The target is a BRO-N domain-containing protein from Bilophila, possibly just one domain of it. The site centres on an exposed strand edge near its C-terminus.

Target sequence: MQNIMKFENHPVRMWQDDKGELVIVAKDVAEALGYSESAISQVTNLFQSVPSEWKGLKPIKTLRRGQQGVLTLTEQGLYFFLGRSDKPAALPFQKWLAGEVLPSIRKTGGYGVPEKTTPWISPAELEKLIADKVMDTVFRYRDSIADTAQGVKALEATRPVPPAEPTEREILEQCIREYVAEVGAAHDVATARDEHKPIVNPNMARGNVLLNITHFSEWFGAHKAASRLRIFTTQALSGALRRMHCRKVNLAYLRPDGGKSSFSLYVTNIHS

Starting binder, a 74-residue minibinder: MEGFKWTYRLNGDNLIFEFELDDEKDKIVEVEHYTETADGLSMLPIKKQKIEGNKAIVEVEKSGEPYIFLIIEE

This is the structural model for those sequences.
């Protein structure tokens, strides 16, 4: 069995192939940069400009096993896409590369060469470290943009405005946080199904809360927000989740006893 | 209450899954294959897939506990 090599707490899937070369899931990069769901649904078009030698369709295990898989990038493909993206989240990478990394290489022949005590690592380990740090920088920039957006919101909040009622989205986001806090979260599908819990797992949907609509609606139906929002059916709750841009995922799995299981989830934008 | 139907069959060393969403207006936009490990779910390759609107056919190497995720656009 071949597992994805995962960077702990890192939402972008990446691994090393048989030659030790880095393979990065293109969809995860686009999600990290903040491309729309519409753009991501056409992931091949989104990465069309990346040279063909720097992208591919690769299964997790081997390229030799399948004709189709996920769209992936090489390390070079990742840097190329980050370098040309007009998303604000790509700018710190661009500034870091152009303002720090490349000048250091020109001046000293290297980047990140530490003081007098340098640990030895293999070239493959170094490549993984660099790619991991690149994506951490992108995610830290997204956090910094969120902080800047909070600062802009704070300035706008000092303007005279009429008192505002919370929106449907704001009420539901609070409900989802309360739900996770009250019932607890499961880390795997079987526990979530059996115990009627949301899923929170860093390897699934970047650790965002995953909701089963039936389980959440059982809890939500007793919550005061149900009458406040006039949401009294599972179908109405599904509609509200779609209005907040939650994505539906249908899951099928084959149990070891040969039994079939299914589980439908909404992927929220909420980090617990 | 699944909202979709599916079957599976053996094809040599592989499993072939067939999926159909109950609502014809819904679309399958992506399929992912996983297995469960001690550290969570790990992605596995898909050998072949064909996605046509509300339907998909997915072929994977037979393993112990295959999980197939269908990402849906409603």
């Amino acid at each position: 069995m071949q597992n994805i090599m995962k960077f702990e707490n890192h939402p972008v899937r990446m691994w090393q192939d048989d030659k030790g070369e880095l393979v990065i899931v293109a969809k995860d990069v686009a999600e990290a940069l903040g491309y729309s769901e519409s753009a991501i649904s056409q992931v091949t078009n989104l990465f069309q400009s990346v040279p063909s030698e720097w992208k591919g369709l690769k299964p997790i295990k081997t390229l030799r096993r399948g004709q189709q898989g996920v769209l992936t990038l090489t390390e070079q493909g990742l840097y190329f896409f980050l370098g040309r993206s007009d998303k604000p989240a790509a700018l710190p990478f661009q500034k870091w590369l152009a303002g720090e990394v490349l000048p250091s290489i020109r001046k000293t022949g290297g980047y990140g060469v530490p003081e007098k005590t340098t640990p030895w690592i293999s070239p493959a380990e170094l490549e993984k470290l660099i790619a991991d740090k690149v994506m951490d920088t992108v995610f830290r920039y997204r956090d910094s943009i969120a902080d800047t957006a909070q600062g802009v919101k704070a300035l706008e909040a000092t303007r005279p405005v009429p008192p505002a009622e919370p929106t449907e989205r704001e009420i539901l986001e609070q409900c989802i946080r309360e739900y996770v806090a009250e019932v607890g979260a499961a880390h795997d599908v079987a526990t979530a199904r059996d115990e009627h819990k949301p899923i929170v797992n860093p390897n699934m949907a970047r650790g965002n809360v995953l909701l089963n609509i039936t389980h959440f609606s059982e809890w939500f139906g007793a919550h005061k927000a149900a009458s406040r929002l006039r949401i009294f059916t599972t179908q109405a709750l599904s509609g509200a989740l779609r209005r907040m841009h939650c994505r539906k995922v249908n899951l099928a799995y084959l149990r070891p006893d040969g039994g079939k299981s299914s589980f439908s989830l909404y992927v929220t934008n909420i980090h617990s | 209450m699944e909202g979709f139907k599916w079957t599976y069959r053996l094809n040599g060393d592989n499993l072939i899954f067939e999926f159909e969403l109950d609502d014809e207006k819904d679309k399958i936009v992506e399929v992912e294959h996983y297995t469960e490990t001690a550290d969570g779910l790990s992605m596995l390759p898909i050998k072949k897939q064909k996605i046509e609107g509300n339907k998909a056919i997915v072929e994977v190497e037979k393993s112990g506990e295959p999980y197939i995720f269908l990402i849906i656009e409603e």

Binder residues 66–72 pair backbone to backbone with target residues 248–254, while the binder's first strand lies against target residues 252–262. All structures and outcomes here come from computer models and their evaluation, not from measurement. Each trial modifies the reference, the best design so far. Changes are always in the binder, and the partners they touch are in the target.

Problem 1. Trp6 packs against Ala252, Tyr253 and Lys260 and hydrogen-bonds to Lys260 and Ser262. What does p.Trp6Glu do?

Solution. It brings a large predicted loss, and the binder can no longer be placed reliably. A charged side chain probably cannot replace the broad indole ring across these strands.

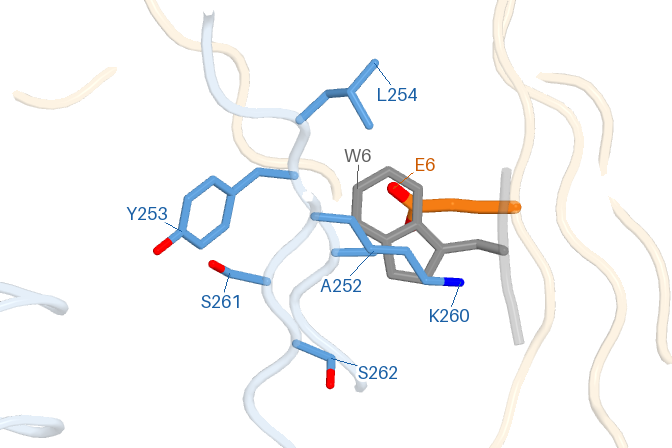
The p.Trp6Glu change near target Ala252, Tyr253, Lys260 and Ser262, with the old side chain gray, the new one orange and target residues blue. Throughout, dashed lines are the polar contacts of just the one model drawn; the text follows the consensus of the predictions, so the two can differ.

Problem 2. Glu65 touches Pro256, and Pro66 packs and pairs with Leu254. How does p.Glu65Tyr/p.Pro66Ile fare?

Solution. It ranks higher and becomes the reference. The binder shifts, and Tyr65 contacts Tyr253, Arg255 and Pro256. Ile66 keeps proline's contacts, while binder Trp6 and Phe17 now reach Leu254. Wider aromatic packing and a more strand-friendly residue may both help, but their effects cannot be separated.

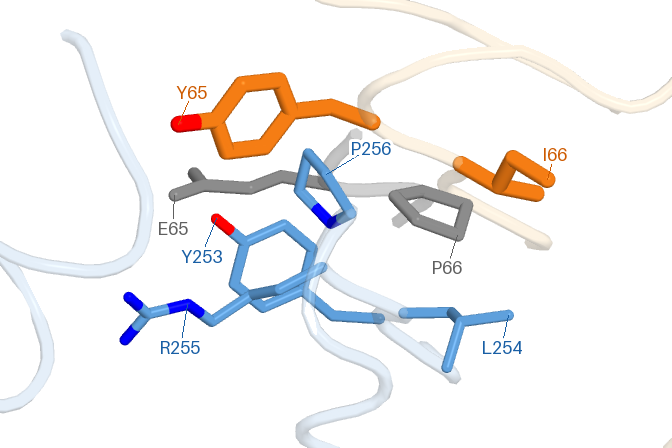
The p.Glu65Tyr/p.Pro66Ile changes beside target Tyr253, Leu254, Arg255 and Pro256.

Problem 3. Trp6 now covers Leu254 as well as its earlier partners. What follows from p.Trp6Ile?

Solution. The change is predicted to be severely damaging, leaving no trustworthy binding arrangement. Hydrophobicity alone seems insufficient, since isoleucine lacks the ring's reach and its hydrogen-bond donor.

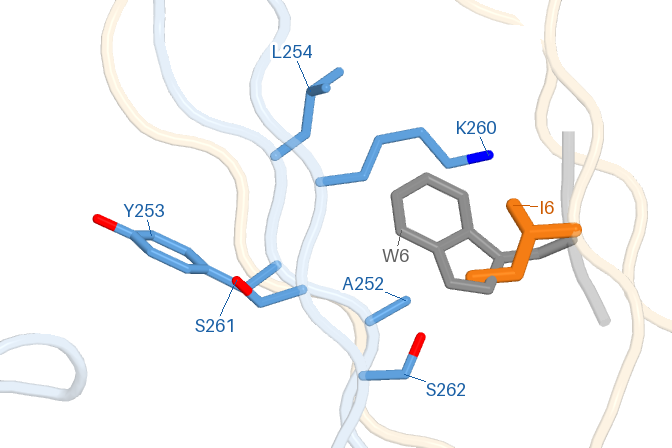
The p.Trp6Ile variant laid onto the earlier pose, near target Ala252, Leu254, Lys260 and Ser262.

Problem 4. Ile71, in the pairing strand, rests against Arg247. What is the effect of p.Ile71Thr?

Solution. This is a predicted gain and is carried forward. Thr71 still touches Arg247, the binder moves, and its Glu30 forms a salt bridge with Arg206. Threonine keeps a branched shape suited to strands and may be more comfortable beside a charged neighbour.

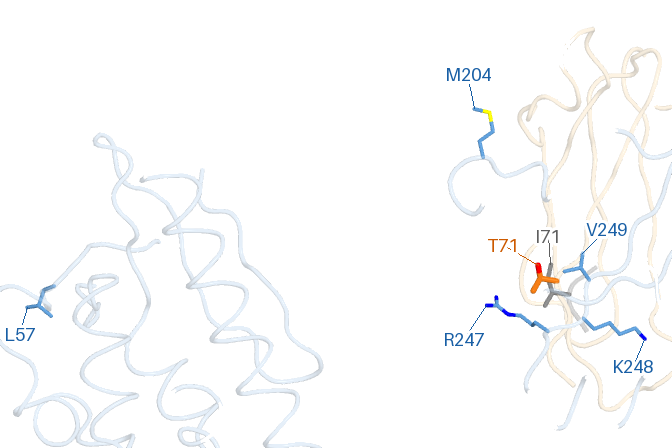
The p.Ile71Thr change with target Met204, Arg247, Lys248 and Val249.

Problem 5. Glu2 packs on Ser262 and Phe263 and hydrogen-bonds to Ser264. Tyr8 contacts Leu254 and Lys260, Thr7 grazes Lys260, and Gly64 skims residues 254–256. How does p.Glu2Lys/p.Thr7Lys/p.Tyr8Ile/p.Gly64Asn compare?

Solution. It is predicted to bind much worse. Lys2 only brushes Lys248 and Ser264, while the other changed positions keep their partners. The pose shifts, and binder Trp6 loses its contact with Tyr253 and its bond to Ser262. A loosened N-terminus is a plausible cause, though no single change can be blamed.

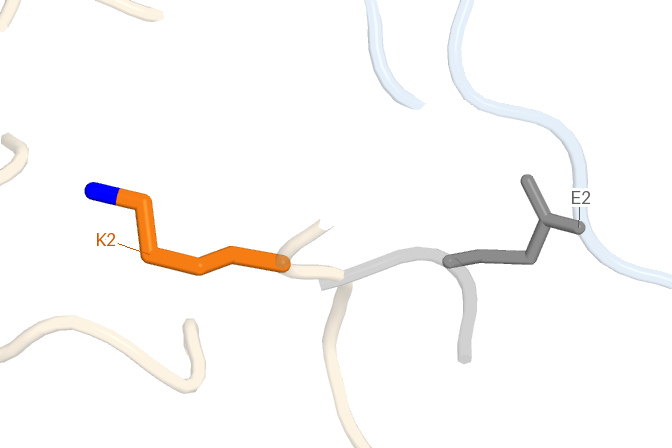
The p.Glu2Lys change, with the old binder laid onto the new pose and no target residue close enough to draw.

Problem 6. Glu2 bonds to Ser264 through both backbone and side chain. What happens with p.Glu2Leu alone?

Solution. It ranks far lower. Leu2 makes no lasting contact, and farther away, binder Tyr34 and Leu41 leave Pro202. Like lysine, leucine has no side-chain hydrogen-bond acceptor, which may make it a poor match for this serine-rich strand.

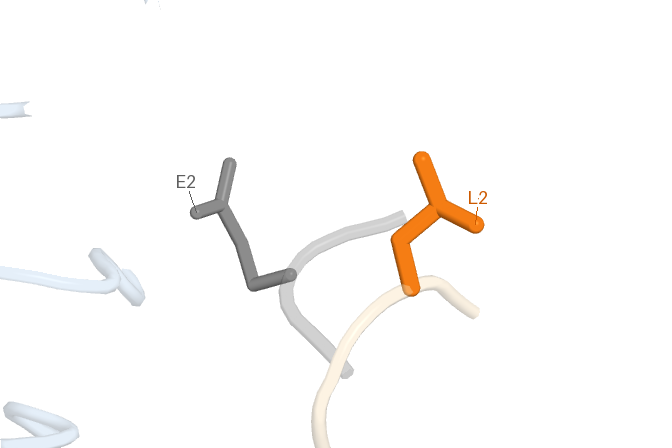
The p.Glu2Leu change, with the old binder laid onto the new pose and no target residue near enough to show.

Problem 7. Gly64 sits in a loop, in light contact with Leu254, Arg255 and Pro256. What does p.Gly64Glu do?

Solution. The predicted loss is large. Glu64 packs on Pro256, but the binder's Pro202 contacts and its salt bridge to Arg206 disappear. The local contacts do not explain this result.

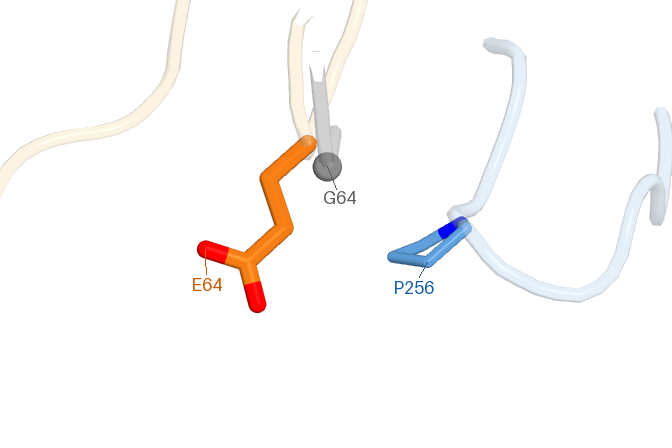
The p.Gly64Glu change next to target Pro256.

Problem 8. Glu2 holds Ser262–Ser264, Glu24 has no regular partner, Gly64 lies near Pro256, and Tyr67 packs against Val189, Leu251 and Tyr253. Where does p.Glu2Asp/p.Glu24Pro/p.Gly64Glu/p.Tyr67Val rank?

Solution. It ranks higher, and the whole set enters the reference. Asp2 keeps the Ser262 contact and the backbone bond to Ser264, Pro24 stays off the interface, and Glu64 touches Pro256. Val67 retains tyrosine's partners with less bulk. Binder Phe4 gains Ala252, and Glu36 approaches Asp188 despite their like charges. Credit cannot be assigned, but since Glu64 alone was predicted to be damaging, its effect seems to depend on its companions.

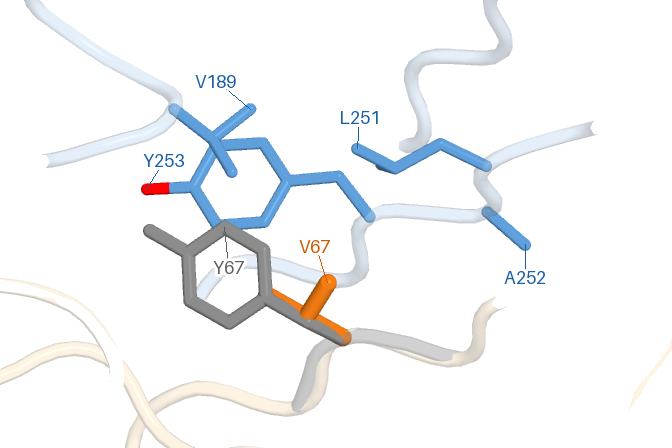
The p.Tyr67Val change near target Val189, Leu251 and Tyr253, with the old binder laid onto the new pose.

Problem 9. Phe4 packs on Asn250, Ala252 and Ser262. Leu41 pairs with the His187 backbone and touches Val189 and Pro202, while Met43 has no steady partner. Phe69 contacts Pro202, Leu210, Val249 and Leu251. What comes of p.Phe4Val/p.Leu41Met/p.Met43Lys/p.Phe69Glu?

Solution. The set is predicted to destabilize the complex greatly. In a shifted pose, Val4 reaches only Asn250, and Glu69 keeps only Val249 and Leu251. Met41 trades His187 and Pro202 for Asn203 and Met204, and Lys43 finds no partner. Removing aromatic rings and putting a charge on a hydrophobic patch are likely contributors, though neither is tested alone.

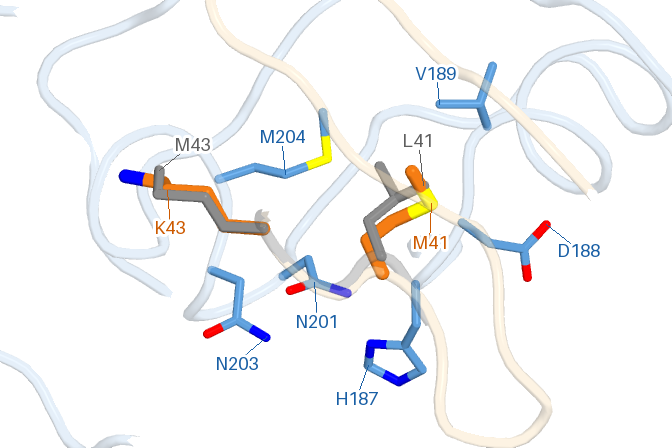
The p.Leu41Met/p.Met43Lys changes near target His187, Val189, Asn203 and Met204, with the old binder laid onto the new pose.

Problem 10. Phe4 lies across Asn250, Ala252 and Ser262, and Glu74 forms salt bridges with Arg242 and Lys248. How does p.Phe4Tyr/p.Glu74Arg perform?

Solution. Much worse binding is predicted. Tyr4 hydrogen-bonds to the Leu251 backbone but loses Ala252, Arg74 has no stable contact, and the binder shifts. Charge reversal beside basic residues is the obvious suspect, although the added hydroxyl may also cost something.

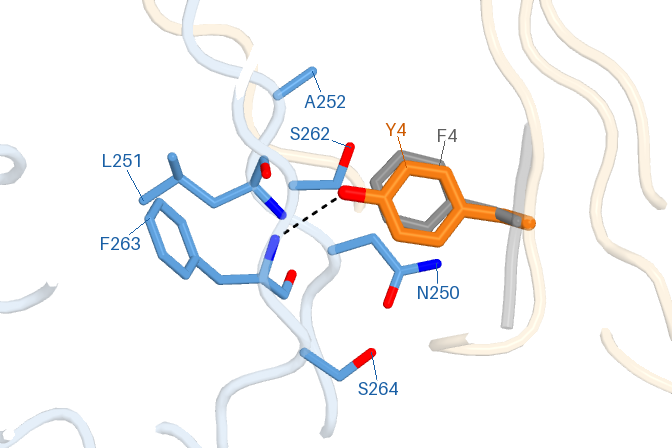
The p.Phe4Tyr change near target Asn250, Leu251, Ala252 and Ser262, with the old binder laid onto the new pose.

Problem 11. Asp2 contacts Ser262 and Ser264, and Glu64 touches Pro256. What does p.Asp2Glu/p.Glu64Gly, which restores the starting residues, do?

Solution. It ranks far below the reference. Glu2 matches aspartate's contacts, and Gly64 only skims the target. The pose moves, separating binder Phe4 from Ala252, Trp6 from Leu254 and Tyr34 from Pro202. At least one of Asp2 and Glu64 therefore appears to matter in this background, perhaps by setting how the binder sits.

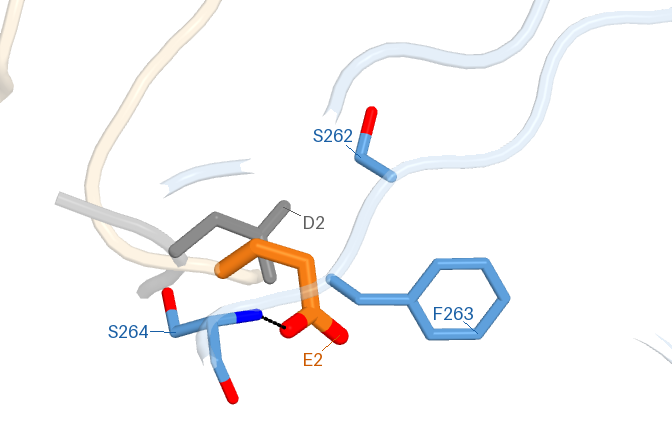
The p.Asp2Glu change beside target Ser262, Phe263 and Ser264.

Problem 12. Trp6 still spans Ala252–Leu254, Lys260 and Ser262. What is the result of p.Trp6Leu?

Solution. Here the predicted loss is severe, and no dependable complex emerges. Glutamate, isoleucine and leucine all give this result, suggesting that the site needs the indole's large flat surface, its hydrogen bond, or both.

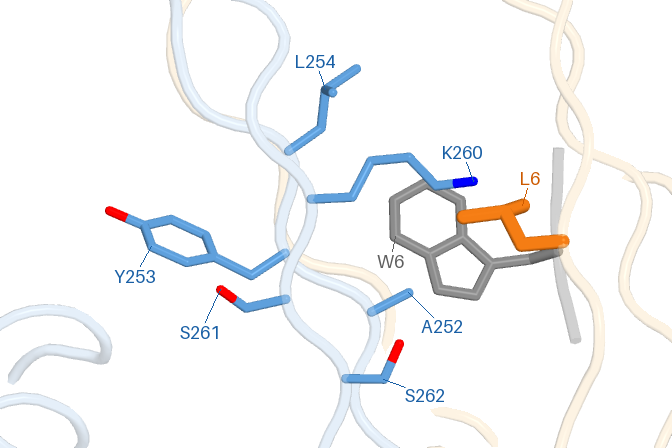
The p.Trp6Leu variant laid onto the earlier pose, near target Ala252, Tyr253, Leu254 and Ser262.

Problem 13. Glu30 forms a salt bridge with Arg206. How does p.Glu30Trp fare?

Solution. It is predicted to be advantageous and becomes the reference. Trp30 gives up the salt bridge and packs on target Met14, Trp15 and Leu22. Binder Met43 gains target Arg13 and Trp15, and binder Tyr34 bonds to Asn203. Covering this largely nonpolar patch may be worth more than the ion pair.

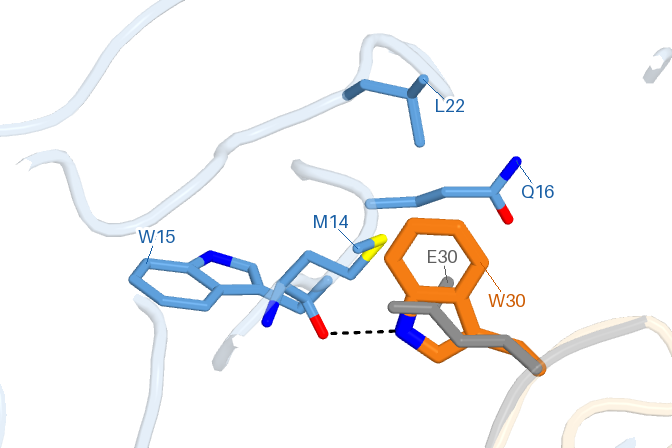
The p.Glu30Trp change near target Met14, Trp15 and Leu22, with the old binder laid onto the new pose.

Problem 14. Trp30 rests on target Met14, Trp15 and Leu22, while Leu44 grazes target Arg13 and Leu63. What does p.Trp30Leu/p.Leu44Gln do?

Solution. The pair is predicted to be tolerated, ranking about level, so the reference stays. Neither new residue holds a contact, and the interactions just gained by binder Tyr34 and Met43 vanish. This weakens the packing explanation for Trp30. Removing glutamate may be what counts, or Gln44 may offset a loss.

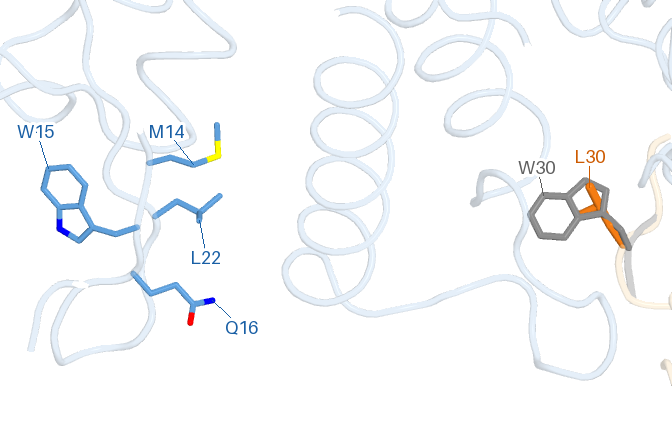
The p.Trp30Leu change beside target Met14, Trp15 and Leu22.

The best design is that of trial 13, which ranks far above the start and has a confidently modelled interface. It carries p.Glu2Asp/p.Glu24Pro/p.Glu30Trp/p.Gly64Glu/p.Glu65Tyr/p.Pro66Ile/p.Tyr67Val/p.Ile71Thr.

Final sequence: MDGFKWTYRLNGDNLIFEFELDDPKDKIVWVEHYTETADGLSMLPIKKQKIEGNKAIVEVEKSEYIVIFLTIEE

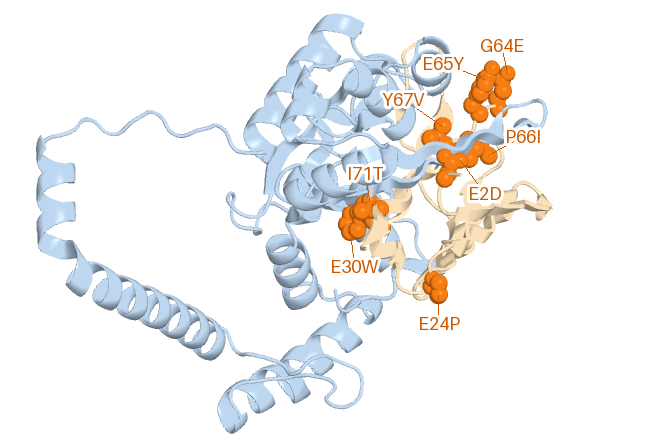
The final complex, with the target pale blue, the binder pale orange and side chains that differ from the start as orange spheres.

The predictions favor a binder that pairs a strand with target residues 248–254 and lays Trp6 across the neighbouring surface, the clearest side-chain requirement. They favor an acidic residue at binder position 2 near Ser264, and Thr71 beside Arg247. At position 30, tryptophan outranks glutamate, though its packing may be dispensable.

Evidence from combined changes supports Phe4 over Ala252, Tyr65 and Ile66 along target residues 253–256, hydrophobic Leu41, Val67 and Phe69 against the surface around Val189, Pro202 and Leu251, and acidic Glu74 facing Arg242 and Lys248. Glu64 is favored only alongside the changes that accompanied it. The predictions argue against smaller residues at position 6 and leucine at position 2 and, less directly, against positive charge at 2 or 74 and negative charge at 69.